# Case study: a three-helix minibinder on a helical face of an Abi family protein

The target is an Abi family protein from Prevotellaceae, and the sequence used here may be only one domain of it. The surface covered by the binder is built almost entirely from helices. Its middle is greasy, lined with leucine, phenylalanine, methionine and alanine, while charged residues stand along its edges. A binder therefore has to bury nonpolar side chains and also answer those charges. Nothing here was measured in the laboratory: the structures, contacts and effects on binding are all computational predictions.

Target sequence: MSTLRLYTKQALSISEQIELLKSRGLNIDDSSKAAKFLGEVSYFRFVQYLRPMEADKTTHQFKPNSRFEDAVALYNFDIELRDLMFKAVQRLEIALRTTYSKFPFG

Starting binder, 73 residues: QSLEFFLEADDPDDDDVEEFLDLLKKAIKLAKRAEADANDDNEAGSGLRDRYQYRTDEVYEFVEIFASIIKNP

Predicted starting complex, target first:
Amino acid sequence: MSTLRLYTKQALSISEQIELLKSRGLNIDDSSKAAKFLGEVSYFRFVQYLRPMEADKTTHQFKPNSRFEDAVALYNFDIELRDLMFKAVQRLEIALRTTYSKFPFG
Amino acid sequence: QSLEFFLEADDPDDDDVEEFLDLLKKAIKLAKRAEADANDDNEAGSGLRDRYQYRTDEVYEFVEIFASIIKNP
Repeated sequence: MSTLRLYTKQALSISEQIELLKSRGLNIDDSSKAAKFLGEVSYFRFVQYLRPMEADKTTHQFKPNSRFEDAVALYNFDIELRDLMFKAVQRLEIALRTTYSKFPFG
Repeated sequence: QSLEFFLEADDPDDDDVEEFLDLLKKAIKLAKRAEADANDDNEAGSGLRDRYQYRTDEVYEFVEIFASIIKNP
């Protein structure tokens, strides 16, 4: 038992997180792959992508046919979209600087 | 309409505007494809589709803000 565990309260291990999600009705096709994913992406960050599939926000039970992989897909989409939009905003900023730098500021 | 006009603008000397438009088209295409691919044959799919639609709406909202800036600089 690590000293850190004594100070942070009893947190769920990745295995316990997976069993919790399964007990709430989440389908997990590949628990080993899910465990690797949860180790790379914190549970607290990932849980927001599970919420669209919750039937009741107080019980946290999942709707029928809820799949872990569907939340992963939403997460990956969000990352990819954010990257595209960030790049677009950067190009817009550069274009606007070039245009407005040629005119006196009001 | 402002988006359509801007996306069809013919300005050969502004590479950054062209790259911006290309990236924006890719973002819109990504969002529309993801929304269409969302599992929609059960209640779980409905929740996911709403979340994908929310992100799509945010992209269009950004476009409307951009169009407003161009009209009223």

In the starting model, two binder helices do most of the work. On helix 2, Leu23, Leu24, Ala27, Leu30 and Ala34 run along the target's nonpolar strip from Ala88 to Phe77, and Asp16 forms a salt bridge with the target's Arg91. On helix 3, Leu48, Tyr52, Val59, Phe62 and Phe66 cover a path from Met53 to Leu92, and Arg55 pairs with the target's Asp78. Each round below changes the parent sequence, which is the best design so far.

1. The first round makes F20S+A44K. Phe20, on helix 2, lies against the target's Ala88 and Leu92; Ala44, in the loop before helix 3, touches Ser66. It seems that the F20S+A44K variant binds the target more strongly than the starting design, by prediction, and it becomes the parent sequence. Ser20 now makes a side-chain hydrogen bond to the backbone of Ala88, and the backbone of Lys44 bonds to Asn65. New polar pairing may repay the lost aromatic contact, but the two changes are not separated.

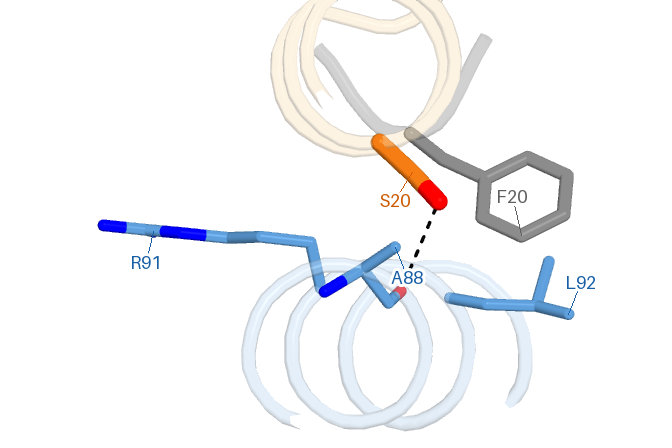
The F20S change, with the old side chain in gray, the new one in orange and the target's Ala88, Arg91 and Leu92 in blue. Throughout, dashed lines are the polar contacts of just the one model drawn; the text counts only contacts that most of the models share.

2. The next changes are L30F+R51F. Leu30, mid-helix 2, sits against the target's Phe77, Glu80 and Leu81; Arg51, on helix 3, rests on Pro52 and Leu74. The modeled complex suggests that L30F+R51F, versus the parent sequence, does not appreciably change binding, so the parent stays. Phe30 adds Leu84 to its contacts, and Phe51 adds Tyr49, Phe77 and Asp78. Elsewhere, Glu19 loses a salt bridge with Arg91 and Tyr52 a hydrogen bond to the backbone of Leu74, so gains and losses may cancel.

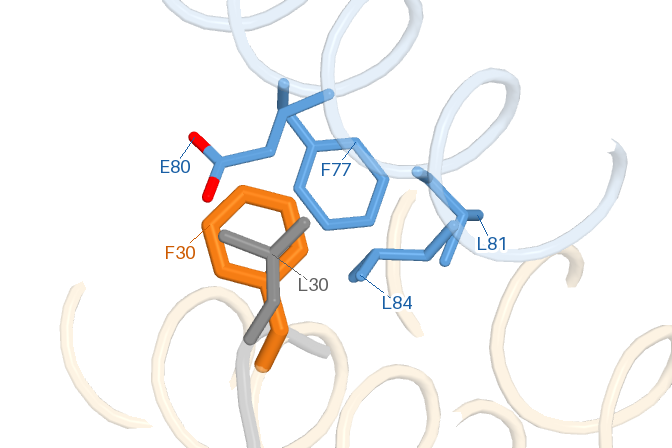
The L30F change beside the target's Phe77, Glu80, Leu81 and Leu84.

3. This round combines L24K+L30F+S46A. Leu24, on helix 2, touches the target's Met85 and Ala88; Leu30 has the contacts just described; Ser46, in the loop, lies near Asp70. Should L24K+L30F+S46A be made, recognition of the target is predicted to deteriorate severely, and the parent sequence is kept. The model cannot place the new side chains reliably, so there are no contacts to read. One plausible cause is the charge that Lys24 brings to a nonpolar patch, though no single change is isolated.

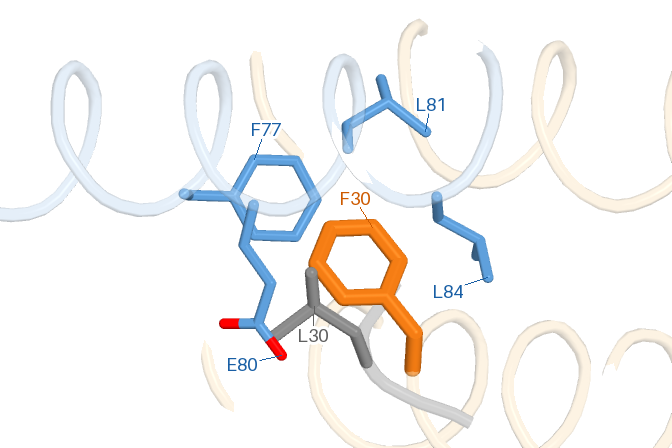
The L30F change, now in the L24K+L30F+S46A variant, near the target's Phe77, Glu80, Leu81 and Leu84.

4. Here the changes are A31Q+F66W. Ala31, on helix 2, fits against the target's Phe77, and Phe66, near the end of helix 3, covers Leu92. It seems that the A31Q+F66W variant binds far less strongly than the parent sequence, according to the prediction, and it is dropped. Again the model offers no dependable placement. Both new side chains are larger, and crowding is a possible reason, but the contacts cannot confirm it or assign blame.

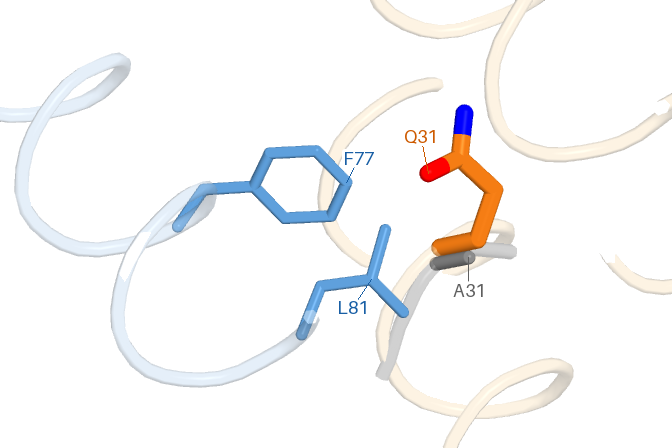
The A31Q change near the target's Phe77 and Leu81.

5. D14F+L30Y pairs a loop position with the middle of helix 2. Asp14 only grazes the target's Ala95, while Leu30 lies on Phe77, Glu80 and Leu81. The modeled complex suggests that D14F+L30Y, versus the parent sequence, loosens binding, and the parent remains. Phe14 finds no lasting contact. Tyr30 gains a hydrogen bond to Glu80 but lets go of Leu81. That polar gain may not cover the nonpolar loss, although Phe14 could also contribute.

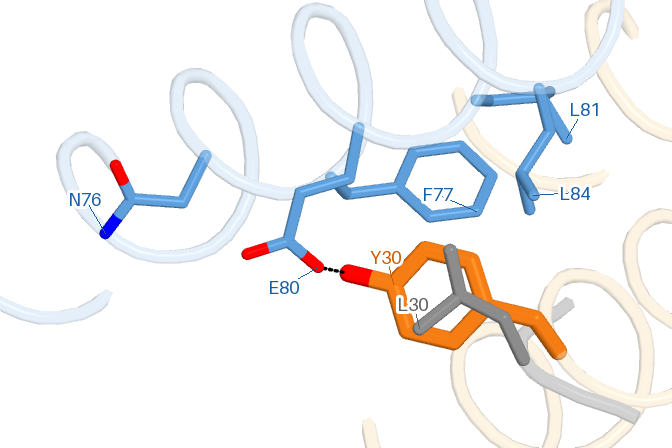
The L30Y change among the target's Asn76, Phe77, Glu80, Leu81 and Leu84.

6. The round makes E43P+R51F+P73M. Glu43, in the loop, has no lasting contact in the parent sequence; Arg51 rests on the target's Pro52 and Leu74; Pro73, the last residue, just reaches Tyr100. Should E43P+R51F+P73M be made, recognition of the target is predicted to improve, and this variant becomes the parent sequence. Phe51 spans Tyr49, Pro52, Leu74, Phe77 and Asp78, and Met73 settles on Ala95 and Leu96. More nonpolar contact is the likely reason. The credit is shared, since R51F beside L30F brought no clear gain in round 2.

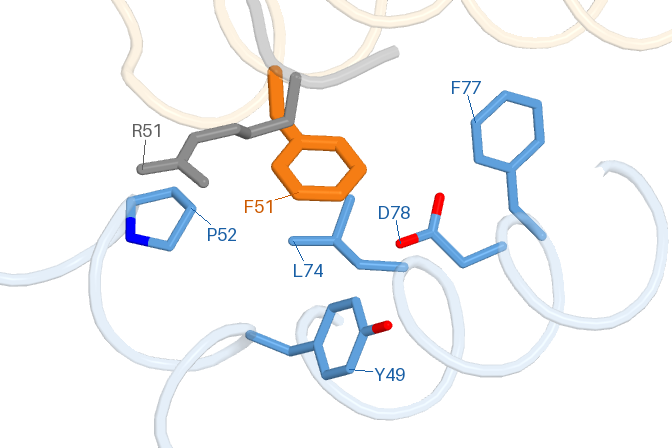
The R51F change, facing the target's Tyr49, Pro52, Leu74, Phe77 and Asp78.

7. D15P+K32Q alters two helix 2 residues, neither of which has a lasting contact with the target. It seems that the D15P+K32Q variant binds about as strongly as the parent sequence, as computed, and the parent is retained. Pro15 and Gln32 still make no lasting contact, which fits the flat result. Nearby, Ser20 moves onto Arg91 while Asp16 covers that residue less.

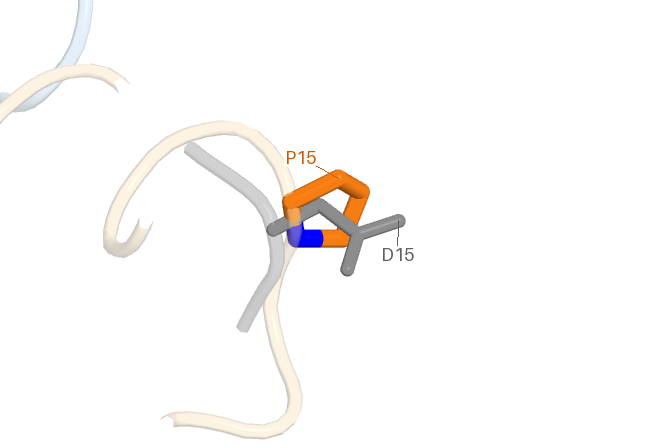
The D15P change, with no target residue close enough to be drawn.

8. The changes are D14N+E64R+F66V. Asp14 grazes the target's Ala95, Glu64 on helix 3 has no lasting contact, and Phe66 now covers Ala88, Val89 and Leu92. The modeled complex suggests that D14N+E64R+F66V, versus the parent sequence, leaves binding about the same, so the parent stands. Val66 keeps only Leu92. The smaller side chain still offers a nonpolar surface there, which may be enough.

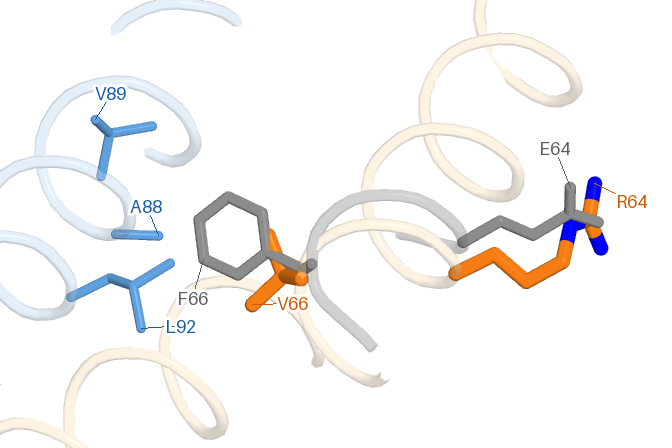
The F66V and E64R changes, with the target's Ala88, Val89 and Leu92.

9. L24F+G47L+F66Y enlarges three side chains. Leu24 touches the target's Ala88, Gly47 at the start of helix 3 grazes Pro52 and Lys63, and Phe66 covers Ala88, Val89 and Leu92. Should L24F+G47L+F66Y be made, recognition of the target is expected to deteriorate, and the parent sequence is kept. Phe24 reaches Met85, Ala88 and Val89, and Leu47 lies on Pro52, but Ala31 leaves Phe77 and Leu48 leaves Met53 and Asp70. The added bulk may push neighbors out of place; which change matters most is unclear.

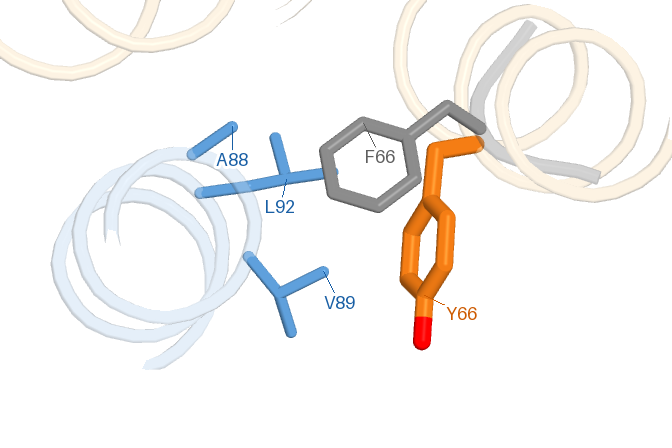
The F66Y change against the target's Ala88, Val89 and Leu92.

10. V17A+F66V trims two side chains. Val17, on helix 2, just meets the target's Ala95, and Phe66 covers Ala88, Val89 and Leu92. It seems that the V17A+F66V variant binds about as strongly as the parent sequence, in the model's estimate, and the parent is unchanged. Ala17 still grazes Ala95 and Val66 holds Leu92. Met73 also gains Thr99, which may offset part of the loss.

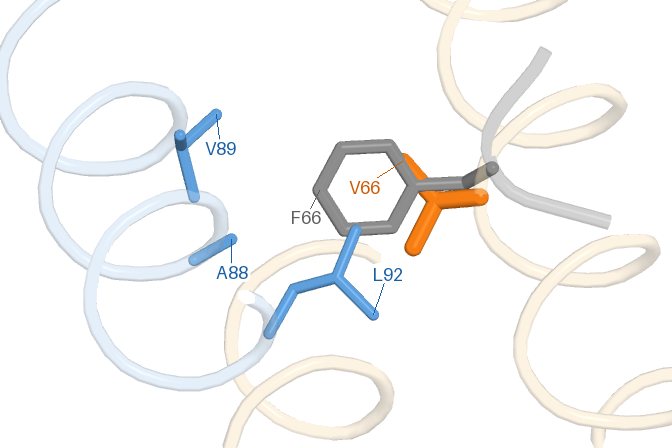
The F66V change, made here with V17A, near the target's Ala88, Val89 and Leu92.

11. In L7S+T56V+F62L, Leu7 on helix 1 and Thr56 on helix 3 have no lasting contact with the target, while Phe62 lies on Met85 and Val89. The modeled complex suggests that L7S+T56V+F62L, versus the parent sequence, does not noticeably change binding, so the parent remains. Leu62 keeps both contacts, as a nonpolar replacement plausibly can. Ser20 gives up its hydrogen bond to the backbone of Ala88 but touches Arg91 and Leu92.

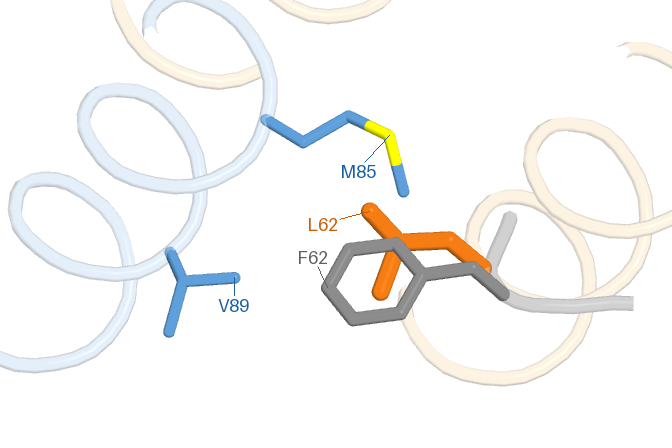
The F62L change over the target's Met85 and Val89.

12. The changes are E19A+A34V+I69V. Glu19, on helix 2, lies on the target's Arg91; Ala34, further along, meets Phe77; Ile69, on helix 3, covers Leu92 and Leu96. Should E19A+A34V+I69V be made, recognition of the target is predicted to deteriorate severely, and the parent sequence stays. Ala19 and Val34 keep their contacts, but Val69 loses Leu96, and both Ala31 and Phe51 leave Phe77. Extra bulk at position 34 could be crowding that site, though the three changes are not told apart.

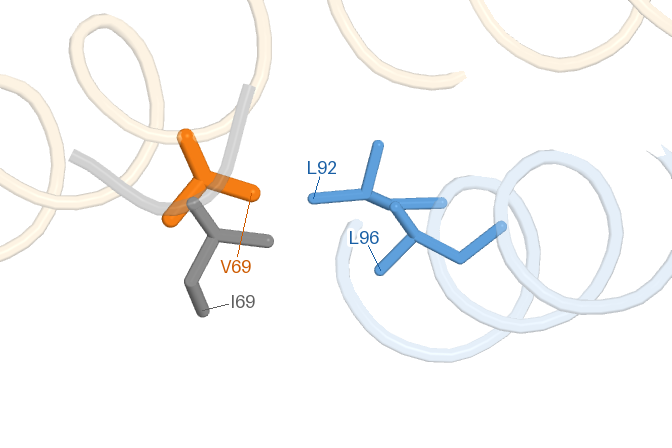
The I69V change near the target's Leu92 and Leu96.

13. D14N+F66V returns to two familiar positions: Asp14, grazing the target's Ala95, and Phe66, on Ala88, Val89 and Leu92. It seems that the D14N+F66V variant binds about as strongly as the parent sequence, by computation, and the parent is kept. Asn14 still grazes Ala95, and Val66 again holds only Leu92. The nonpolar contact that survives may suffice.

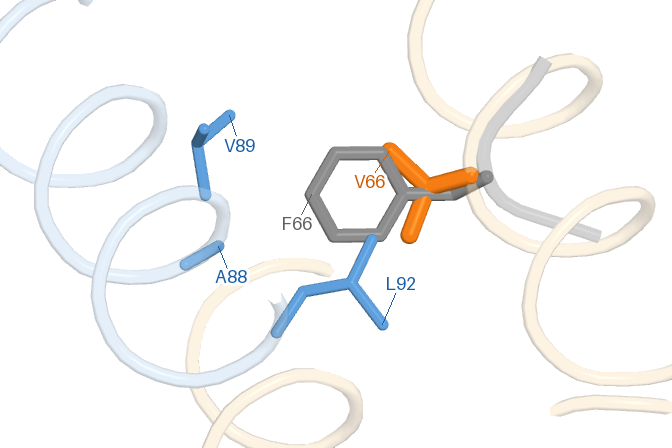
The F66V change, made here with D14N, by the target's Ala88, Val89 and Leu92.

14. D13P+V17A+N72A touches the rim. Asp13 in the loop and Asn72 at the end of helix 3 have no lasting contact, and Val17 grazes the target's Ala95. The modeled complex suggests that D13P+V17A+N72A, versus the parent sequence, leaves binding much as it was, so the parent stands. Ala17 still grazes Ala95, and Ala72 just meets Tyr100. Positions that contribute so little contact probably have little to lose.

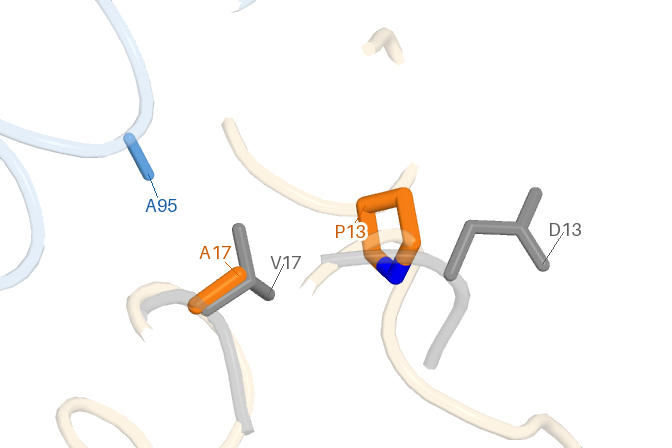
The V17A and D13P changes, with the target's Ala95.

15. This round makes D16Y+S20E+A34W, all on helix 2. Asp16 lies on the target's Arg91, Ile94 and Ala95 and forms a salt bridge with Arg91; Ser20 bonds to the backbone of Ala88; Ala34 meets Phe77. Should D16Y+S20E+A34W be made, recognition of the target is predicted to deteriorate severely, and the parent sequence is retained. No reliable placement emerges for the new side chains. Losing the negative charge opposite Arg91 is one likely cost, but the changes cannot be ranked.

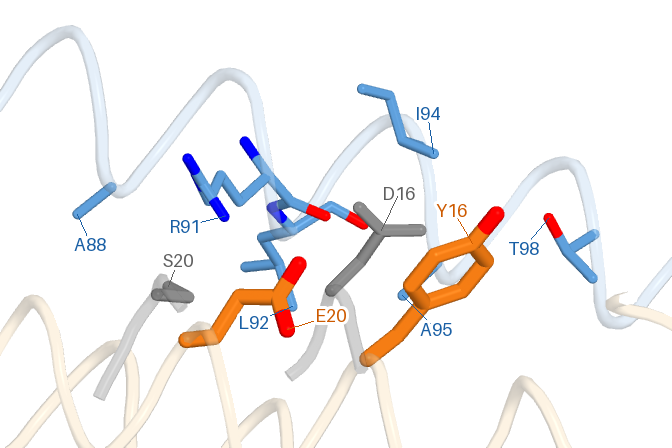
The D16Y and S20E changes around the target's Ala88, Arg91, Leu92, Ile94, Ala95 and Thr98.

16. D14N+F62L joins the grazing contact of Asp14 with Ala95 to that of Phe62 with the target's Met85 and Val89. It seems that the D14N+F62L variant binds about as strongly as the parent sequence, as predicted, and the parent is unchanged. Asn14 grazes Ala95 and Thr99, and Leu62 keeps both partners. A nonpolar side chain without a ring appears adequate at position 62.

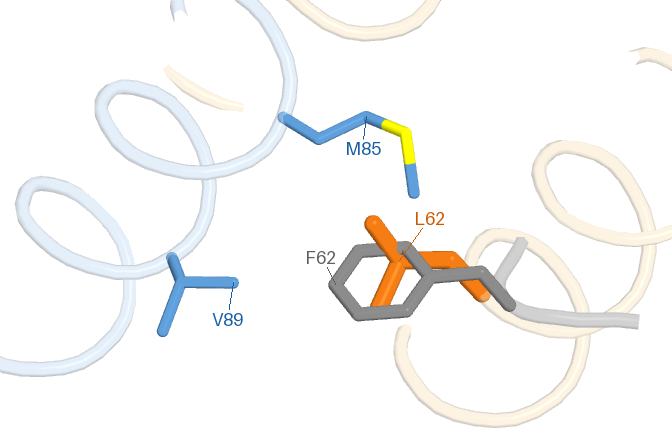
The F62L change, made here with D14N, over the target's Met85 and Val89.

17. The changes are F51Y+F66R. Phe51 spans the target's Tyr49, Pro52, Leu74, Phe77 and Asp78, and Phe66 covers Ala88, Val89 and Leu92. The modeled complex suggests that F51Y+F66R, versus the parent sequence, does not materially change binding, so the parent stays. Tyr51 keeps Pro52 and Leu74, and Arg66 keeps Leu92. The carbon chain of arginine may supply enough nonpolar contact at this edge.

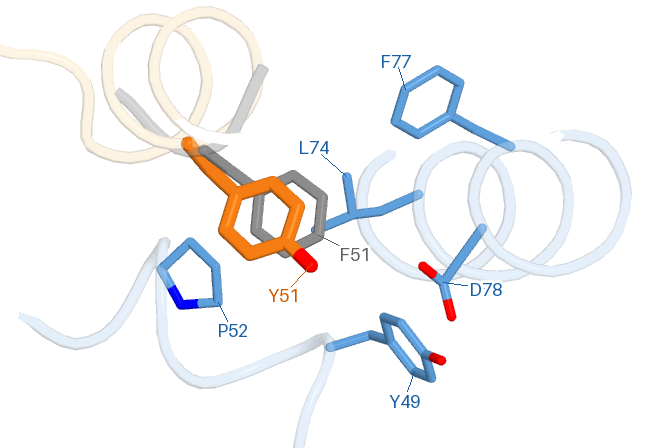
The F51Y change facing the target's Tyr49, Pro52, Leu74, Phe77 and Asp78.

18. D14E+L24Y+A34V changes Asp14, which grazes the target's Ala95, Leu24, which lies on Ala88, and Ala34, which meets Phe77. Should D14E+L24Y+A34V be made, recognition of the target is predicted to deteriorate severely, and the parent sequence is kept. Glu14 has no lasting contact, Tyr24 only brushes Ala88, and Val34 stays on Phe77. A polar, bulkier ring may suit the Ala88 patch poorly, but A34V is also present and the cause stays open.

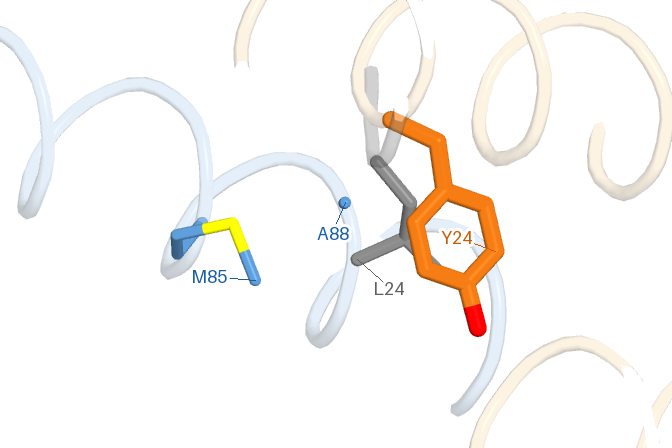
The L24Y change near the target's Met85 and Ala88.

The best design overall is the variant from round 6, which carries F20S, A44K, E43P, R51F and P73M and is predicted to bind far more strongly than the starting design.

Final binder sequence: QSLEFFLEADDPDDDDVEESLDLLKKAIKLAKRAEADANDDNPKGSGLRDFYQYRTDEVYEFVEIFASIIKNM

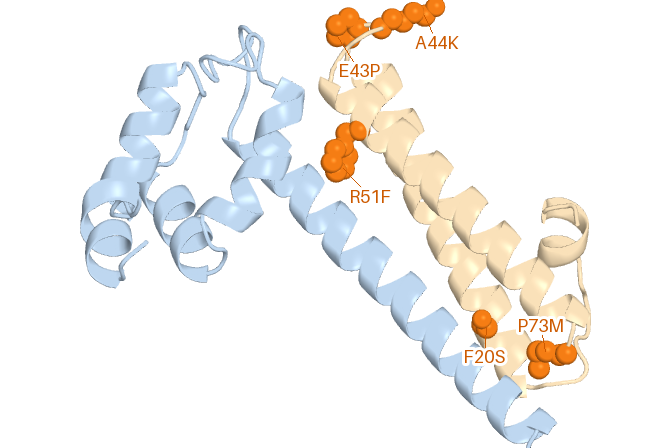
The whole final complex, with the target in pale blue, the binder in pale orange and the side chains that differ from the start as orange spheres.

What this target wants, as far as the predictions show, is a nonpolar core with charges matched at its edges. On helix 2 they favor leucine at positions 24 and 30. Lysine, phenylalanine and tyrosine at 24 all appear in weaker variants, always in company; at 30, phenylalanine gives mixed results and tyrosine a weaker one. Alanine is the safer choice at 31 and 34, facing Phe77, since every variant enlarging either is predicted to be far weaker, though never through that change alone.

On helix 3, an aromatic residue at 51 suits the pocket around Pro52 and Leu74, and tyrosine seems to serve about as well as phenylalanine. Position 62 accepts phenylalanine or leucine. Position 66 is forgiving: valine and arginine hold steady, while tryptophan and tyrosine occur only in weaker combinations. Methionine at 73 adds nonpolar contact at the rim.

For the charges, the models favor keeping Asp16 opposite Arg91 and Arg55 opposite Asp78, although Arg55 was never varied. Serine at 20 suits the backbone of Ala88. The main things to avoid are charge in the nonpolar core and extra bulk where helix 2 meets Phe77. Positions with little or no contact, such as 15, 32 and 64, tolerate the changes tried and offer little to gain.